Interviewer: The binder covers a largely helical, hydrophobic surface of the chaperone modulator CbpM from Fodinicurvata.

The target is: MQGGDAVPLTLQDIVEQTRAAGLEISETEVRSYVSENWVLAEVREDTYYFDEADAARVKLIVELKRDMAVNDEAVPVILNLLDQLYGMREVLEDIGLAVERLPPSLRRELEDCLARVPGKS

The starting minibinder is: QNFFDEFYDELLREFEEVFEELDEESDDDDGTRRRRRKLLRYIKRELKEDIEMLKKIEKVLKKLLDPEDFEKIMDPFKKLYGKLLFRQ

Computed backbone of the complex, before any changes:
């Protein structure tokens, strides 16, 4: 059983988790991240809900702004570029799934080639 | 030049431009600049490794598959590549 079975996080949960990681943030700041579309929250009855990936994204934004002095104009650019990098990881996973449908002899040949690529991990 | 090399060059250029602008526009101390440069080096390394893997997979798949099957497997990357190159 996979997917969104976890209990969603509230805005206060996001603040508490971020502070537990040593990064100071307020509810107003998290709301501003949502308003800017830096984080996408689910809205139910005018209340924001988040998942664990959203929590990690908030921590990243705080690190970019506080530890690396990234300005507000650059934050969404960096986030978009990181999303493209992670999207490439998803393409690699999708290619792997498609390869599983190949005839076994072709699949083994491809897997042998991939095993020879050092530094993969 | 190979498609994956073009993707690597363009995405890396965009990262480098953002970080260069930050370095030029700020009065940051050396520690902050060092942390930004460390992040950029990490990004460059990760991107390079992924691109080298994709190039190897492409070469092998192109030899082993009919063109139609090859295109089906590589289509997700072409969508990602197109979004990156034509968005700018």
């Amino acid at each position: 059983m996979q997917g969104g079975d976890a209990v969603p996080l509230t805005l206060q949960d996001i603040v508490e988790q971020t502070r537990a990681a040593g990064l100071e943030i307020s509810e107003t700041e998290v709301r501003s991240y949502v308003s800017e579309n830096w984080v996408l929250a689910e809205v139910r009855e005018d209340t924001y809900y988040f998942d664990e990936a959203d929590a990690a994204r908030v921590k990243l934004i705080v690190e970019l702004k506080r530890d690396m002095a990234v300005n507000d104009e650059a934050v969404p650019v960096i986030l978009n570029l990181l999303d493209q990098l992670y999207g490439m990881r998803e393409v690699l996973e999708d290619i792997g799934l498609a390869v599983e449908r190949l005839p076994p002899s072709l699949r083994r040949e491809l897997e042998d080639c991939l095993a020879r690529v050092p530094g993969k991990s | 030049q190979n498609f994956f090399d073009e993707f690597y060059d363009e995405l890396l250029r965009e990262f480098e431009e953002v970080f260069e602008e930050l370095d030029e526009e700020s009065d940051d101390d050396d520690g902050t600049r060092r942390r930004r440069r460390k992040l950029l080096r990490y990004i460059k390394r990760e991107l390079k490794e992924d691109i080298e893997m994709l190039k190897k997979i492409e070469k092998v798949l192109k030899k082993l598959l009919d063109p139609e099957d090859f295109e089906k497997i590589m289509d997700p990357f072409k969508k990602l590549y197109g979004k990156l190159l034509f968005r700018q």

How do they meet?

Designer: The binder's first two helices cover target residues such as Met68, Leu81, Met88 and Leu92, with its third helix alongside. All structures and outcomes here are model predictions, untested by experiment.

Interviewer: Does mutating binder arginine 35 to threonine cost any binding?

Designer: Yes, predicted binding drops. In helix 2, Arg35 hydrogen-bonds to the backbone of target Asp67. Threonine touches target Asp67 and Met68 without that bond. A long, positive side chain may suit this acidic neighbour better.

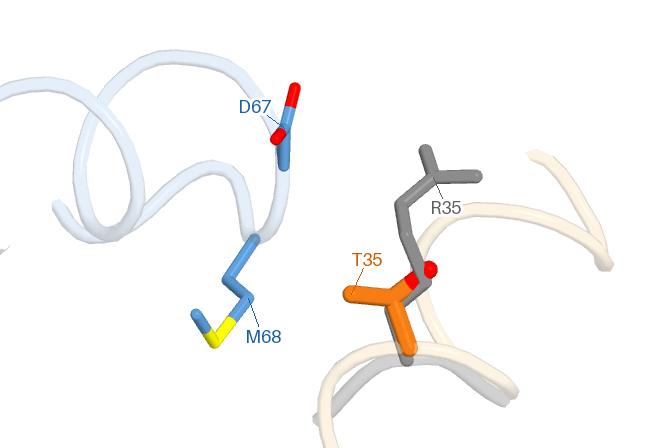
Binder arginine 35 (old, gray) to threonine (new, orange), with target Asp67 and Met68 in blue. In every panel, a dashed line is a polar contact in that particular model; some don't hold up in repeat predictions, and the text doesn't count them.

Interviewer: Should I worry about phenylalanine 15 to leucine?

Designer: Yes, binding is predicted to worsen. From helix 1, the ring spans target Leu81 and Leu82. Leucine reaches only Leu81, probably underfilling this hydrophobic patch.

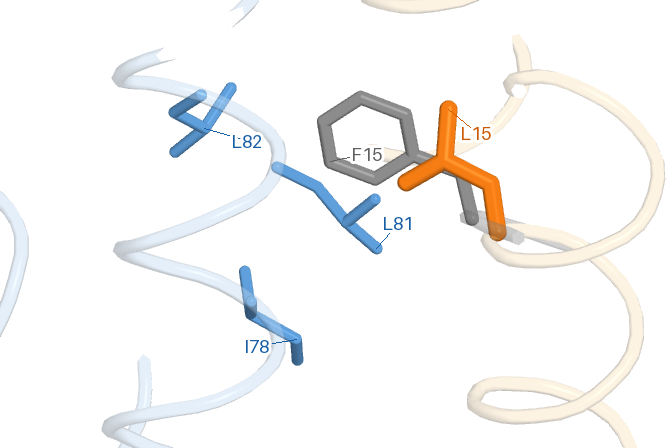
Phenylalanine 15 to leucine, with target Ile78, Leu81 and Leu82.

Interviewer: Rate leucine 22 to methionine, lysine 56 to glutamine and leucine 80 to arginine together: helps, hurts or neutral?

Designer: Neutral, as modelled, so the start remains our incumbent, the best so far. Binder Met22 keeps target Val70 but loses Ala74, and binder Gln56 still meets target Val117. In helix 3, position 80 trades a graze of target Val91 for a salt bridge with Glu90. Gains and losses may cancel.

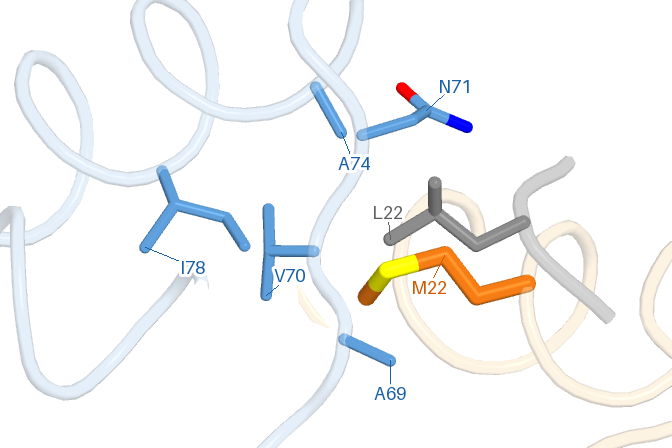
Leucine 22 to methionine, with target Ala69, Val70, Asn71, Ala74 and Ile78.

Interviewer: Would skipping arginine 36 to lysine mean missing a better binder?

Designer: No, predicted binding falls sharply. Binder Arg36 lies against target Met68 and hydrogen-bonds to its backbone. With lysine, the complex cannot be placed reliably, so positive charge alone seems insufficient.

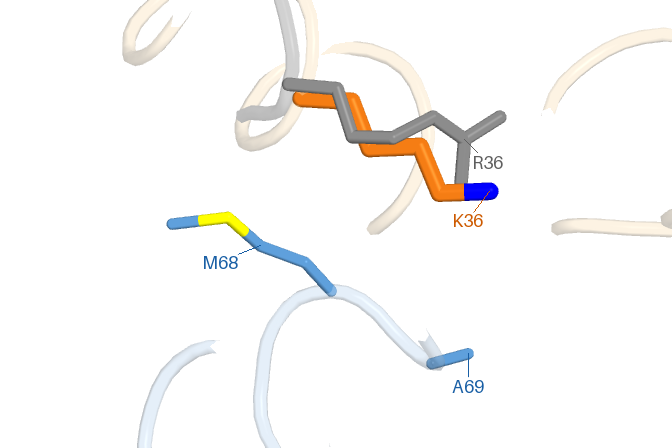
Arginine 36 to lysine, with target Met68 and Ala69.

Interviewer: Up, down or flat for arginine 35 to lysine, lysine 48 to tyrosine and lysine 56 to arginine together?

Designer: Up in the prediction, making this the incumbent. Binder position 56, in helix 2, moves from target Val117 to Leu114, hydrogen-bonding to its backbone. Binder Lys35 stays against target Asp67 without the hydrogen bond, which therefore seems dispensable. Position 48 has no lasting contact either way. No single mutation can take the credit.

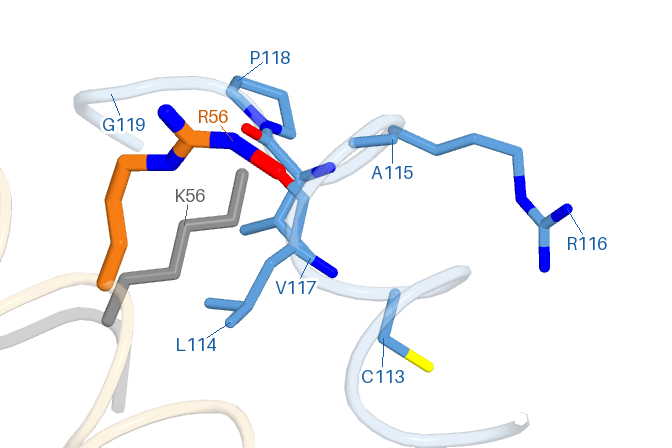
Lysine 56 to arginine, with target residues Cys113 through Gly119.

Interviewer: Does leucine 80 to lysine cost anything?

Designer: No, it gains predicted binding and is carried forward. Leucine rests on target Val91, whereas lysine just brushes Asp94, and binder Met74 now meets target Ile95. Positive charge may suit this acidic edge, though such faint contact explains little.

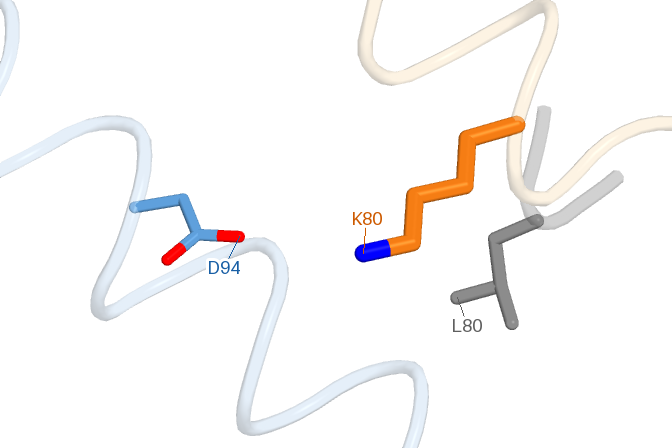
Leucine 80 to lysine, with target Asp94 and the old binder overlaid on the new pose.

Interviewer: Could arginine 36 to glutamine wreck binding?

Designer: Yes, a large loss is predicted. Glutamine preserves both the contact and the backbone hydrogen bond with target Met68, although binder contacts with target Ile78, Leu110 and Leu114 disappear. Given the lysine result, arginine's combination of reach and flat, charged tip may matter.

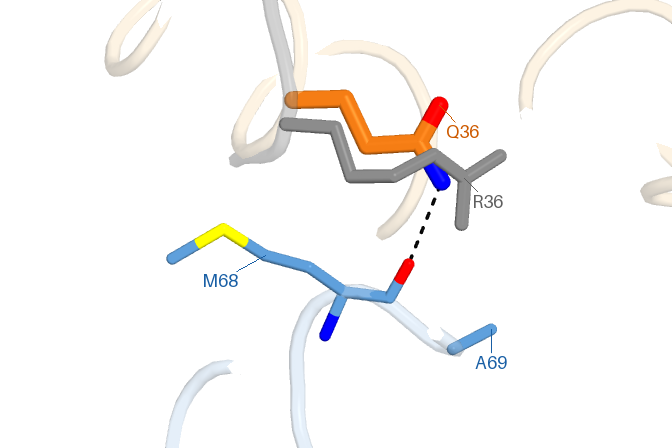
Arginine 36 to glutamine, with target Met68 and Ala69.

Interviewer: How do you rate leucine 85 to valine?

Designer: Neutral in the model, so the incumbent stands. Neither side chain at this helix 3 position touches the target consistently.

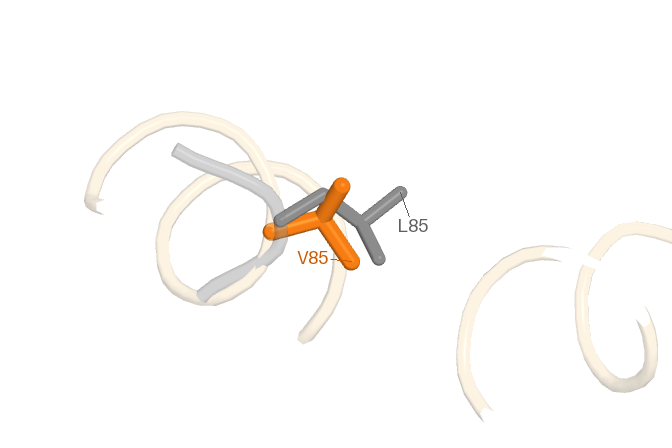
Leucine 85 to valine, with no target residue close enough to draw.

Interviewer: Would dropping lysine 80 to arginine plus leucine 85 to valine mean missing a better binder?

Designer: Yes, the pair is predicted to bind better and becomes the incumbent. Binder Val85 now meets target Gln84, while Arg80 has no stable contact where lysine grazed target Asp94. Valine alone was neutral, suggesting the arginine or the combination matters, but the contacts leave the reason unclear.

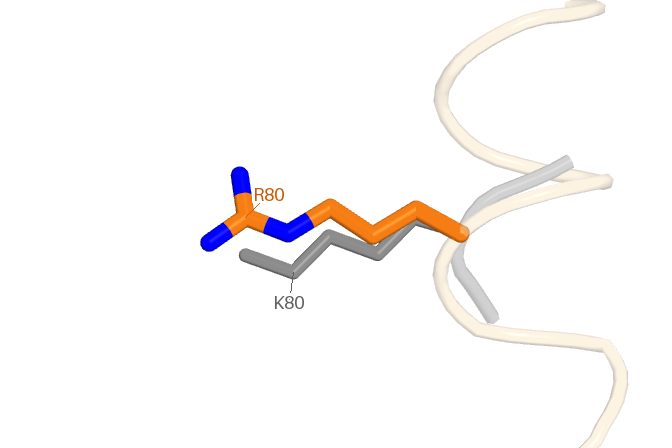
Lysine 80 to arginine, with the old binder overlaid on the new pose and no target residue close enough to draw.

Interviewer: Up, down or flat for leucine 64 to asparagine?

Designer: Down, by prediction. Late in helix 2, leucine lies against target Arg107, while asparagine meets Leu106. The binder shifts, and its Phe4 and Tyr8 leave target Met88. A polar amide probably suits this greasy stretch poorly.

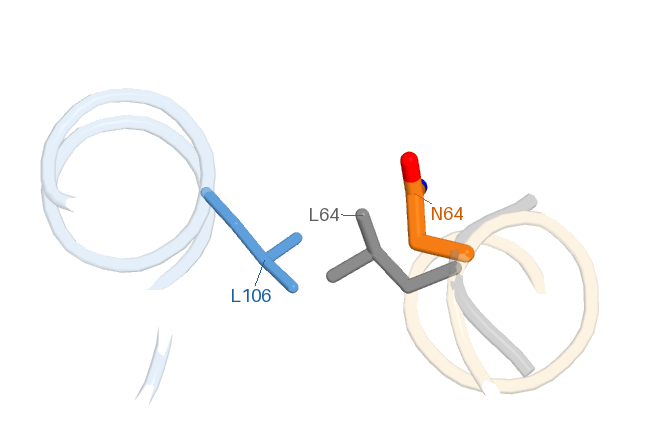
Leucine 64 to asparagine, with target Leu106 and the old binder overlaid on the new pose.

Interviewer: Is there a cost to glutamate 14 to isoleucine?

Designer: Yes, a large predicted one. Both side chains touch target Leu81, but the binder shifts and helix 1 loses contacts with target Gln84 and Met88. The local contact doesn't explain this, though a beta-branched residue might disturb the helix.

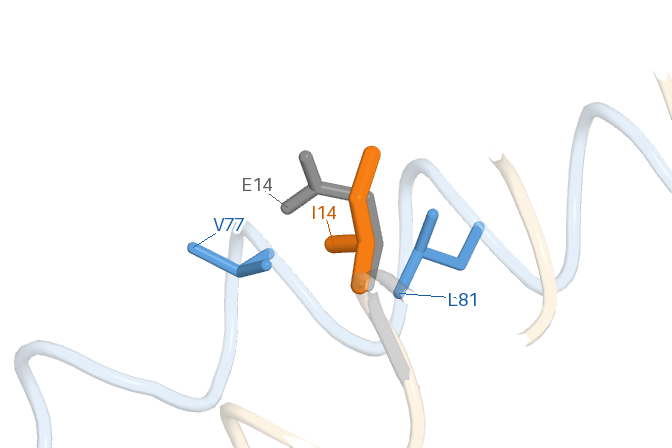
Glutamate 14 to isoleucine, with target Val77 and Leu81 and the old binder overlaid on the new pose.

Interviewer: Should phenylalanine 7 to proline with aspartate 69 to lysine worry me?

Designer: No, predicted binding barely changes, and the incumbent stays. Binder position 7 gives up target Gln84 and Met88, and position 69, in helix 3, leaves target Leu114. Binder Leu11 picks up target Met88, perhaps compensating.

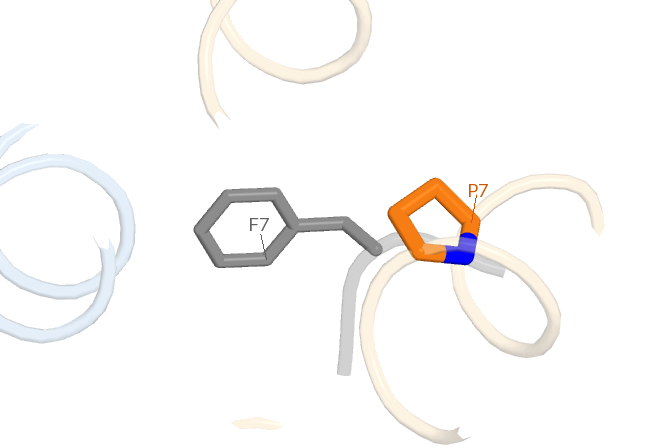
Phenylalanine 7 to proline, with the old binder overlaid on the new pose and no target residue close enough to draw.

Interviewer: Does tyrosine 42 to valine help, hurt or neither?

Designer: Neither, as computed, so it isn't kept. This helix 2 tyrosine only skims target Tyr86, and valine makes no regular contact, so little seems at stake.

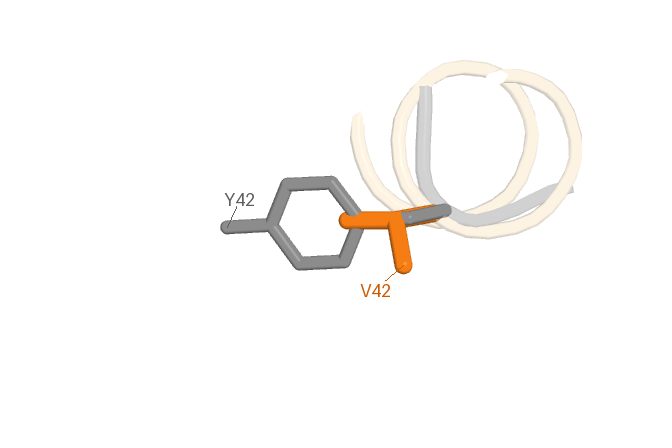
Tyrosine 42 to valine, with the old binder overlaid on the new pose and no target residue close enough to draw.

Interviewer: Would I miss a better binder by omitting phenylalanine 4 to tryptophan?

Designer: No, modelled binding declines. Early in helix 1, phenylalanine touches target Met88. Tryptophan loses that contact, as does binder Tyr8. The larger ring may fit poorly.

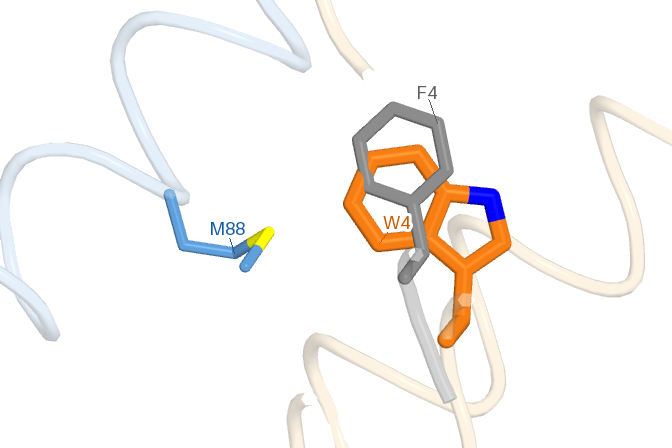
Phenylalanine 4 to tryptophan, with target Met88 and the old binder overlaid on the new pose.

Interviewer: Up, down or flat for aspartate 50 to leucine?

Designer: Predicted binding goes up, giving a new incumbent. In mid helix 2, aspartate forms a salt bridge with target Arg89. Leucine gives that up but nestles against target Met88, Arg89 and Leu92, and binder Arg80 now pairs with target Glu90. Covering hydrophobic surface seems worth more here than the charge pair.

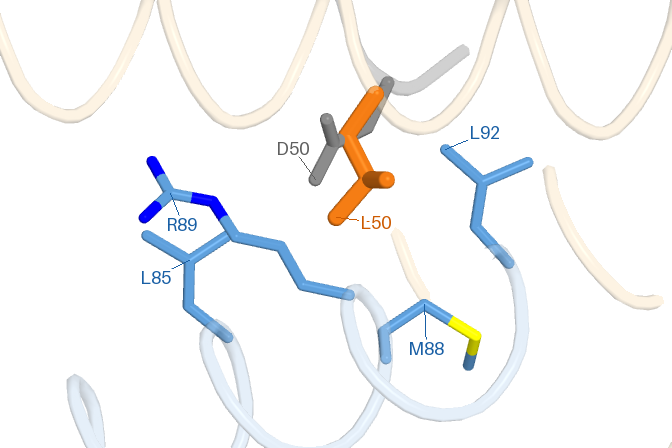
Aspartate 50 to leucine, with target Leu85, Met88, Arg89 and Leu92 and the old binder overlaid on the new pose.

Interviewer: Does leucine 54 to methionine cost us binding?

Designer: Yes, in the model. A helical turn further along, leucine contacts target Met88 and Leu92. Methionine adds Val91 and Ile95, yet fares worse, perhaps because its flexible chain costs more to hold still.

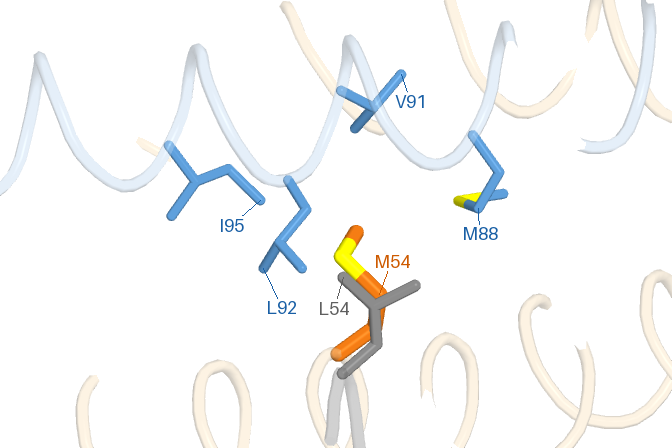
Leucine 54 to methionine, with target Met88, Val91, Leu92 and Ile95.

Interviewer: Need I worry about isoleucine 57 to leucine?

Designer: No, predicted binding holds, and the incumbent remains. This helix 2 position swaps target Leu114 for Ile95, apparently an even hydrophobic exchange, although binder Arg80 loses its salt bridge with target Glu90.

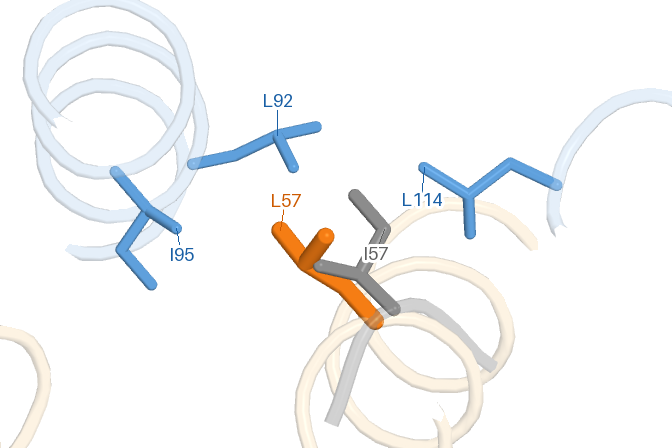
Isoleucine 57 to leucine, with target Leu92, Ile95 and Leu114.

Interviewer: Which design comes out best?

Designer: The one from the aspartate 50 to leucine trial, predicted to bind far better than the start, with a confidently modelled interface. It carries Lys35, Tyr48, Leu50, Arg56, Arg80 and Val85.

Its sequence is: QNFFDEFYDELLREFEEVFEELDEESDDDDGTRRKRRKLLRYIKRELYELIEMLKRIEKVLKKLLDPEDFEKIMDPFKKRYGKLVFRQ

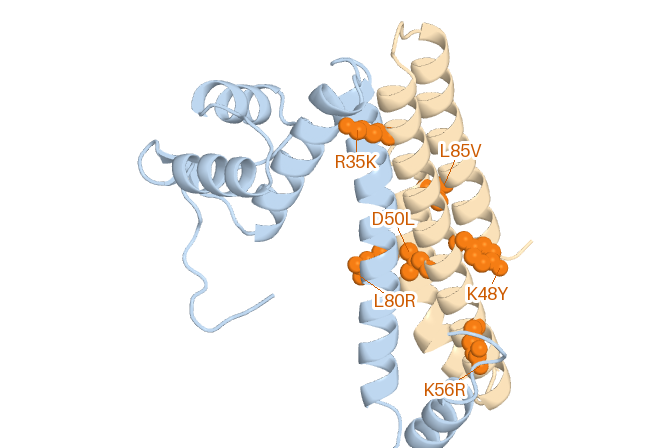
The final complex, with the target pale blue, the binder pale orange and side chains that differ from the start as orange spheres.

Interviewer: So what does this target want?

Designer: The predictions favor well-fitted hydrophobic side chains: binder Phe15 over target Leu81 and Leu82, binder Phe4, Leu50 and Leu54 around target Met88, and binder Leu64 on the target's last helix. At the edges, they favor binder Arg36 against target Met68, Glu14 beside target Leu81, and long, positive residues at binder 35, near target Asp67, and 80, near target Glu90 and Asp94.

They argue most strongly against lysine or glutamine at binder 36 and isoleucine at 14. They also disfavor tryptophan at 4, leucine at 15, threonine at 35, methionine at 54 and asparagine at 64. Extra contacts alone do not ensure better predicted binding.